Substitutions in a minibinder against a mouse LCCL domain

The surface covered by this binder consisted mostly of loops, with a short stretch of strand, and displayed aromatic and aliphatic side chains among a few polar ones. It belonged to the LCCL domain of mouse cysteine-rich secretory protein LCCL domain-containing 2.

Target sequence: MTQVVHCDTKMKDSCKGSTCNRYQCPAGCLSNKAKVFGSLFYESSSSICRAAIHYGVIDDRGGLVDVTRNGMVPFFVKSQKNGMESLSKYKPSSSF

The starting binder, a helical miniprotein of 66 residues: HLTIDEMAIEIAYRLHRAIQASGSPAQRGELKRQWNLIGEAHKNEDERKVRRYYPEGRAAIREAEQ

Here is the predicted structure of the unmutated complex.
């Protein structure tokens, strides 16, 4: 049920098969360069672990992240939060 | 006082949730119209339109939640 992932693992690439909603993130993802799109909800090509840092459920020490997939969302707004800058995306896309 | 980024984030999230909860095609259509308006305004960095559409979007969400 818990998937161990890397700092650059994208939500859309993270699961094969059934429900995948819990991830083990490593330490050090704040310094990773993988992109995050959105604020409070994130576009599915975003790094799981860096989005989790941006949201605030973990910090640079890593940890467990529980994810809910939210379906298609019309656009994503950038912000700077918890030491990380995210990006905007104005194309309707899957979200988490 | 909210920034236009904060307004857009709130509306996109709440409109998404309201559309998924609505059983009415007419309400879903109006909610989608509202998200396109504020999304386009924010994309164009049009602060005046974002601030105008923000309360309209909130009103549509409240209507759909009843």
């Amino acid at each position: 049920m818990t998937q161990v992932v890397h700092c650059d693992t994208k939500m859309k690439d993270s699961c094969k098969g059934s429900t995948c909603n819990r991830y083990q993130c490593p330490a050090g993802c704040l310094s990773n360069k993988a992109k995050v799109f959105g604020s409070l909800f994130y576009e599915s090509s975003s790094s799981i672990c860096r989005a989790a840092i941006h949201y605030g459920v973990i910090d640079d020490r890593g940890g467990l992240v529980d994810v809910t997939r939210n379906g298609m969302v019309p656009f994503f707004v950038k912000s700077q939060k918890n030491g990380m800058e995210s990006l905007s995306k104005y194309k309707p896309s899957s979200s988490f | 006082h909210l920034t236009i980024d904060e307004m857009a984030i709130e509306i996109a999230y709440r409109l998404h949730r309201a559309i998924q909860a609505s059983g009415s095609p007419a309400q879903r259509g109006e909610l989608k119209r509202q998200w396109n308006l504020i999304g386009e305004a924010h994309k164009n960095e049009d602060e005046r339109k974002v601030r105008r559409y923000y309360p309209e979007g909130r009103a549509a969400i409240r209507e759909a939640e009843q």

All structures and binding outcomes here were computed, and none was measured experimentally. Each mutant was made from the best design up to that point, called the working design, and compared with it.

1. Applied to the starting binder, Asp5Glu and Gln20Ser were predicted to be detrimental to binding. Both lay in helix 1, where one lengthened an acidic side chain and the other shortened a polar one. Neither the start nor the mutant could be placed reliably on the target, so contacts offered no explanation. The pair was dropped.

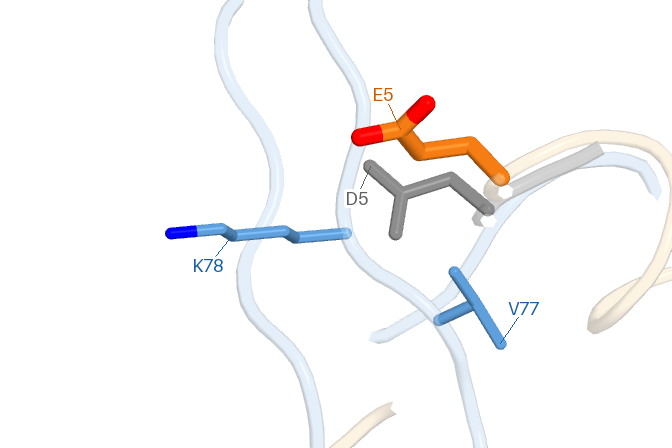
Asp5Glu beside target Val77 and Lys78, with the old side chain in gray, the new one in orange and target residues in blue. The close-ups each come from a single predicted structure, whose polar contacts are dashed; a bond that most other predictions lack is treated as absent in the text.

2. With Ala8Val in helix 1 and Lys43Val in helix 2, the binder's predicted hold on the target loosened. The binding geometry was still uncertain. Valine branches close to the backbone and generally suits helices less well than alanine or lysine, which may have contributed. Neither substitution was kept.

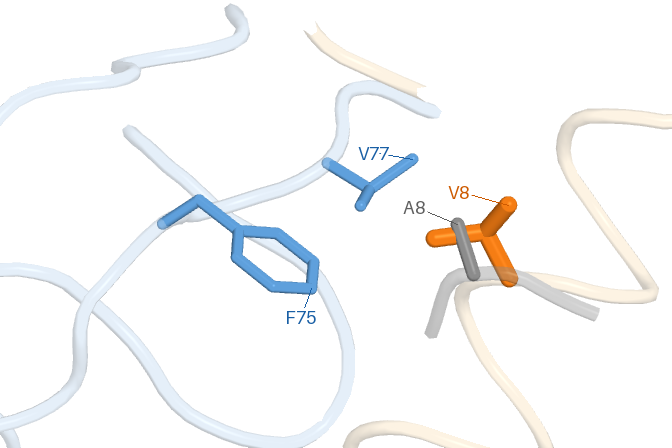
Ala8Val with target Phe75 and Val77.

3. For the binder in complex with the target, Gln27His was computed to be roughly affinity-neutral. Exchanging an amide for an imidazole ring in helix 2 left the binder without a well-defined placement, and the starting sequence remained the working design.

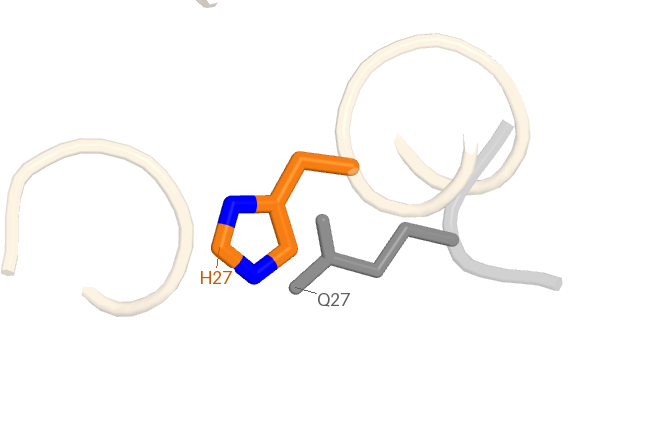
Gln27His, with no target residue near enough to draw.

4. Next came Ala12Gln with Ile38Met, which helped predicted binding. The binder now had a credible placement, with Gln12 in helix 1 lying against target Phe41 and Phe75 and hydrogen bonding to the Phe75 backbone. Binder Met38 in helix 2 only grazed Phe75. An amide can pair with exposed backbone as alanine's methyl group cannot, although this mutant alone could not apportion the credit. Both substitutions were carried forward.

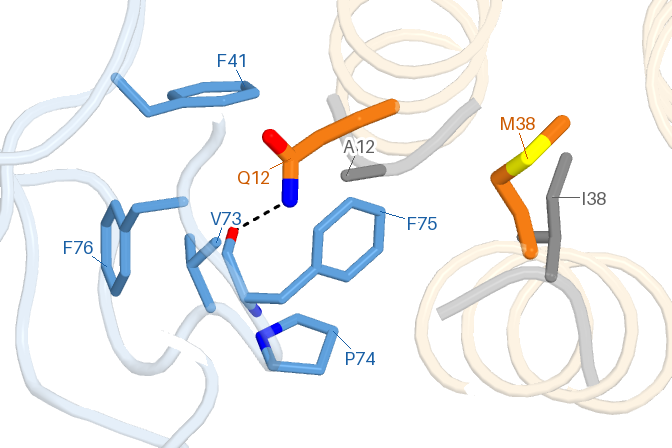
Ala12Gln and Ile38Met with target Phe41, Val73, Pro74, Phe75 and Phe76.

5. When Asp5Thr was applied, predicted binding went down. Binder Asp5 had rested against target Val77 and formed a salt bridge with Lys78, whereas threonine merely brushed Val77, Lys78 and Ser79. Packing elsewhere showed both gains and losses. Losing the charge pair was a likely cause of the decline, and Asp5 stayed.

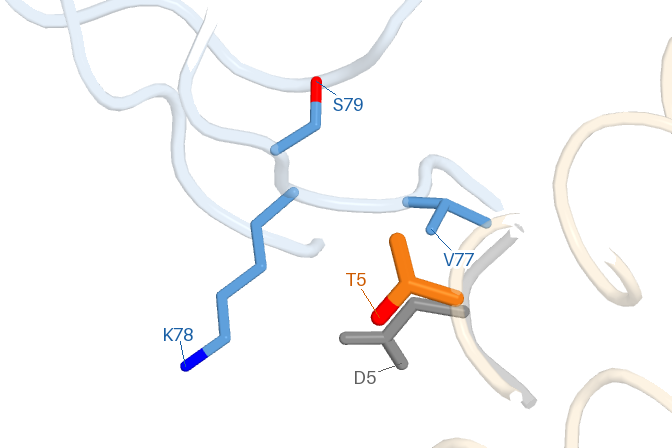
Asp5Thr with target Val77, Lys78 and Ser79.

6. With His16Ser and Gln20Tyr installed in helix 1, the design was predicted to be a far inferior binder. Binder His16 had lain against target Phe41 and Asn70, while Gln20 had no consistent partner. The mutant no longer docked convincingly. Removing the histidine ring plausibly cost useful packing, but the bulky tyrosine could also have interfered. Both were discarded.

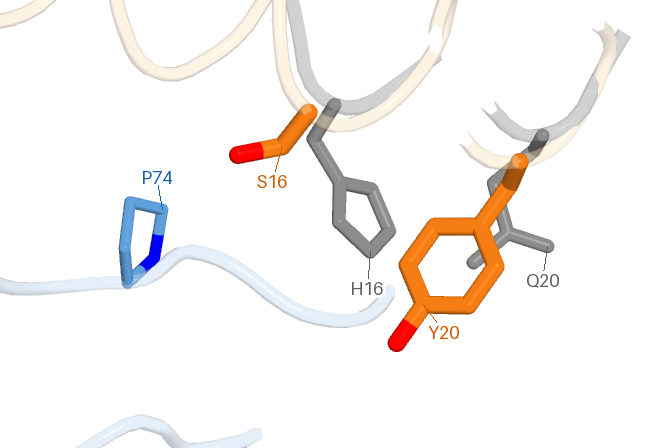
His16Ser and Gln20Tyr near target Pro74, with the previous binder superimposed on the new pose.

7. Applied to the working design, Trp35Leu was predicted to be beneficial for binding. The helix 2 tryptophan had covered target Val73, Pro74 and Phe75, and leucine retained Pro74 and Phe75. Binder His16 meanwhile traded contact with target Asn70 for Val73. A smaller hydrophobic side chain may have let the helices settle more comfortably against this patch. Leu35 was kept.

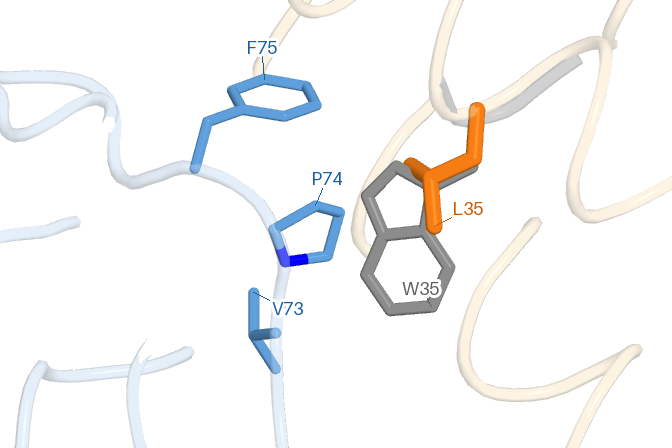
Trp35Leu with target Val73, Pro74 and Phe75.

8. With Tyr13Val, the binder's modelled hold on the target tightened slightly. Tyrosine and valine at this helix 1 position both met target Leu40 and Phe41, so the contacts did not explain the small gain. A compact nonpolar side chain apparently sufficed for these hydrophobic partners. Val13 joined the working design.

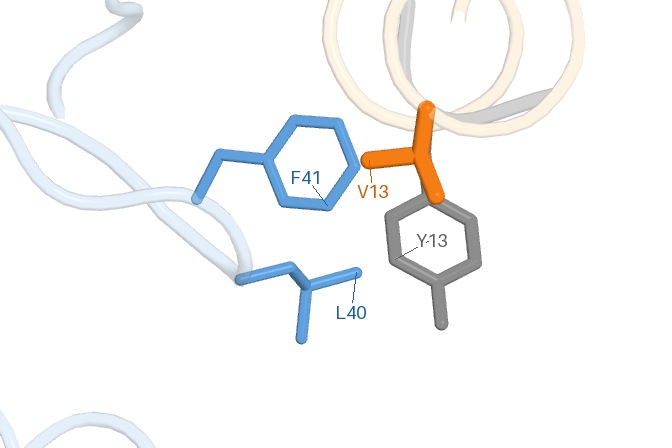
Tyr13Val with target Leu40 and Phe41.

9. In the complex, Val13Tyr with Lys43Arg was computed to be an affinity-reducing change. The restored tyrosine still met target Leu40 and Phe41, and arginine leaned on target Tyr90 as lysine had. Binder Gln12 and Arg17 gained contact with Phe41, and binder Gln20 hydrogen bonded to the backbone of target Asn70, yet these additions did not translate into a better design. Undoing the previous small gain probably contributed, while the effect of arginine was not isolated. Val13 and Lys43 stayed.

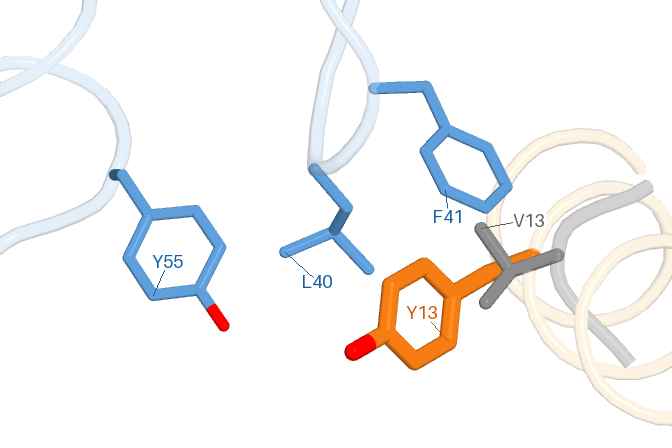
Val13Tyr with target Leu40, Phe41 and Tyr55.

10. The next substitution, Gln12Asn, left predicted binding about the same. The shorter amide preserved both the packing against target Phe75 and the hydrogen bond to its backbone, suggesting that the polar group mattered more than its reach. New contacts from binder Gln20 to the target Asn70 backbone and from binder Met38 to Phe75 brought no clear advantage. Gln12 was retained.

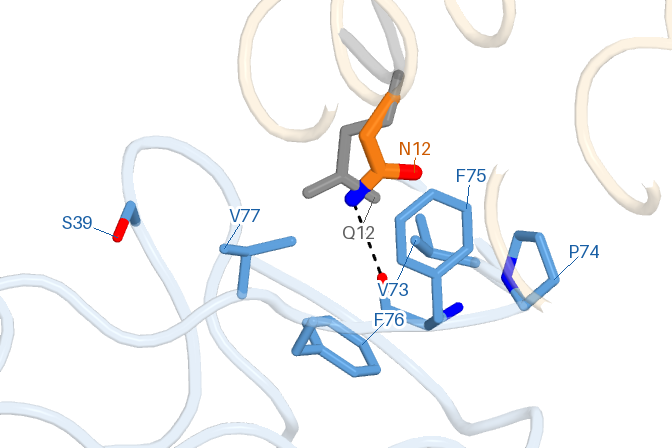
Gln12Asn with target Ser39 and the stretch from Val73 to Val77.

11. When His42Arg was applied, predicted binding went down steeply. From helix 2, the histidine had sat against target Val77 and hydrogen bonded to Tyr90. With arginine, the binder had no dependable placement. The long, charged side chain probably could not reproduce the compact ring's fit, and His42 stayed.

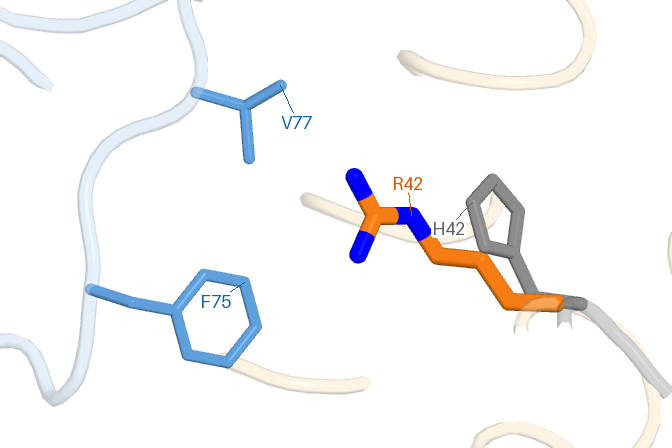
His42Arg near target Phe75 and Val77, with the previous binder superimposed on the new pose.

12. With Leu35Met and Gly39Ile installed in helix 2, the binder proved far inferior in the prediction. Methionine kept leucine's contact with target Pro74 but lost Phe75. Binder Gly39 had only skimmed target Phe75 and Tyr90, whereas isoleucine pressed against Pro74 and Phe75. The added bulk may have wedged the helix away, though either substitution could have been responsible. Neither was kept.

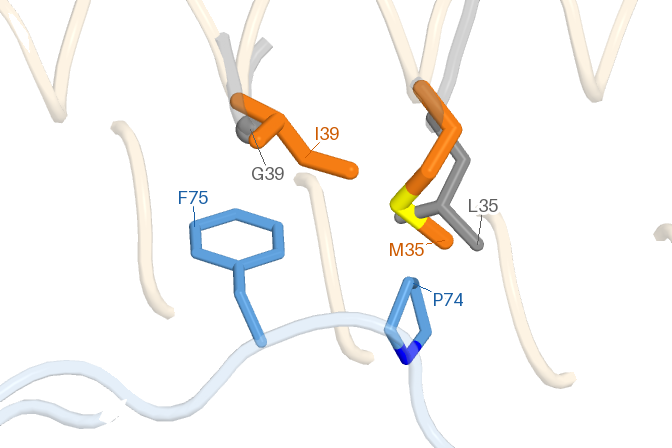
Leu35Met and Gly39Ile with target Pro74 and Phe75.

13. Applied to the working design, Gln12Ala was predicted to be detrimental to binding. Alanine still touched target Phe75 but lost the hydrogen bond to its backbone. New contacts from binder His16 and Gln20 to target Asn70, and from binder Arg17 to target Phe41, did not compensate. Together with the tolerated asparagine, this pointed to the hydrogen bond as the useful feature of position 12. Gln12 stayed.

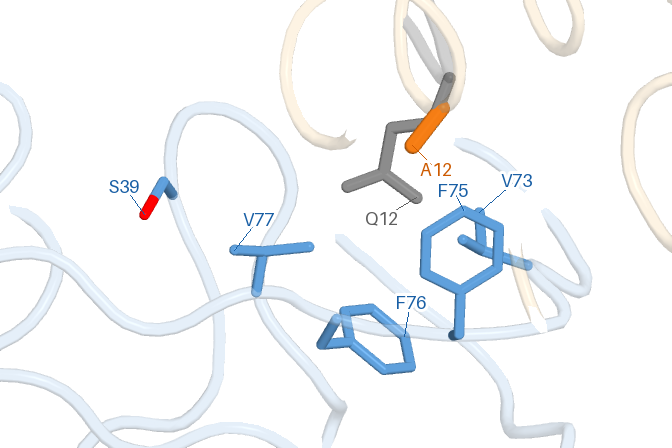
Gln12Ala with target Ser39, Val73, Phe75, Phe76 and Val77.

14. With Pro55Glu, the binder's predicted hold on the target tightened. Neither residue made lasting contact with the target from this helix 3 position, but binder Gln12 gained packing against target Phe41, and binder Met38 against target Phe75. Proline lacks the backbone hydrogen needed for regular helical bonding, so replacing it may have steadied the fold behind the interface. Glu55 was carried forward.

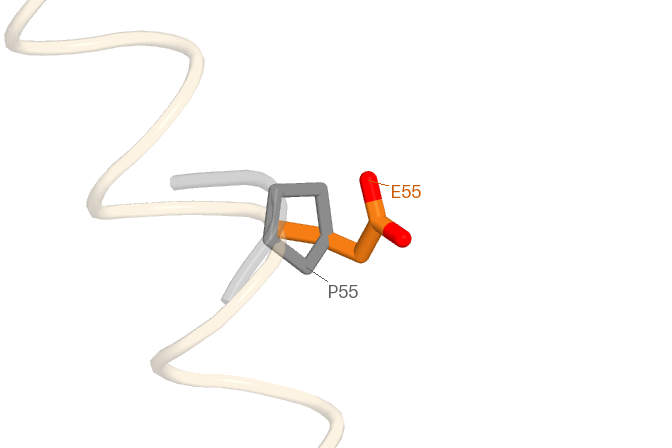
Pro55Glu, with no target residue close enough to show.

15. For the bound design, Gly39Phe was computed to be a strongly affinity-reducing change. The ring lay against target Phe75 and Tyr90, which glycine had scarcely reached, and binder His42 gained packing against Tyr90. However, binder Leu35 and Met38 both lost Phe75. As suspected with isoleucine, bulk here seemed to displace neighboring side chains from the target. Gly39 stayed.

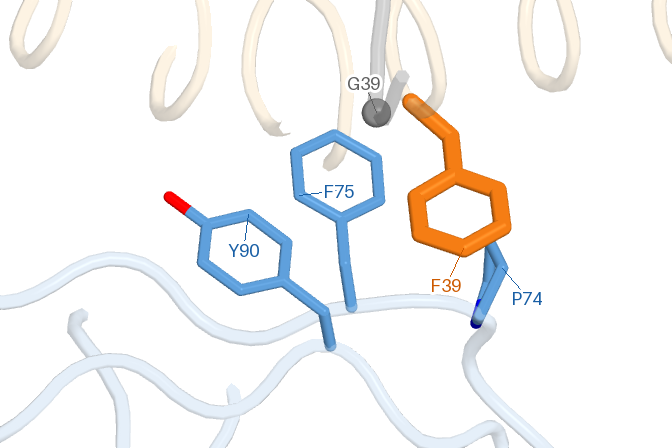
Gly39Phe with target Pro74, Phe75 and Tyr90.

The best design overall was mutant 14, carrying Ala12Gln, Tyr13Val, Trp35Leu, Ile38Met and Pro55Glu. It was predicted to bind far better than the start, with a confidently modelled interface.

Final sequence: HLTIDEMAIEIQVRLHRAIQASGSPAQRGELKRQLNLMGEAHKNEDERKVRRYYEEGRAAIREAEQ

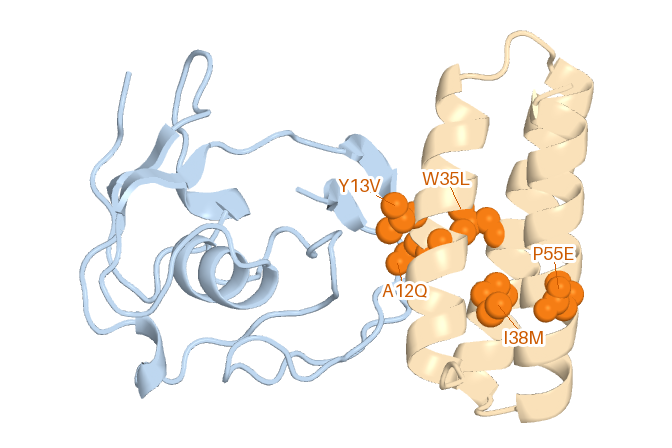
The whole final complex, with the target in pale blue, the binder in pale orange and side chains that differ from the start as orange spheres.

The predictions favored a binder that covered the target's hydrophobic loop residues with helices 1 and 2 and added well-placed polar contacts. On helix 1, this meant aspartate at position 5 for target Lys78, an amide at 12 for the Phe75 backbone, and, by a small margin, valine over tyrosine at 13 for Leu40 and Phe41. Binder Ile9, never varied, covered target Ser39, Leu40 and Val77. Binder His16 ended up against target Phe41 and Asn70, hydrogen bonding to the latter's backbone.

On helix 2, the predictions favored leucine over tryptophan at 35 for target Pro74 and Phe75, glycine at 39, and histidine at 42 for target Val77 and Tyr90. Binder Met38 and Lys43 lay against Phe75 and Tyr90 respectively, though neither was tested alone. Away from the interface, glutamate was preferred to proline at 55. The changes to avoid were removing the charge at 5 or the amide at 12, placing arginine at 42, and filling the space at 39 with a bulky side chain.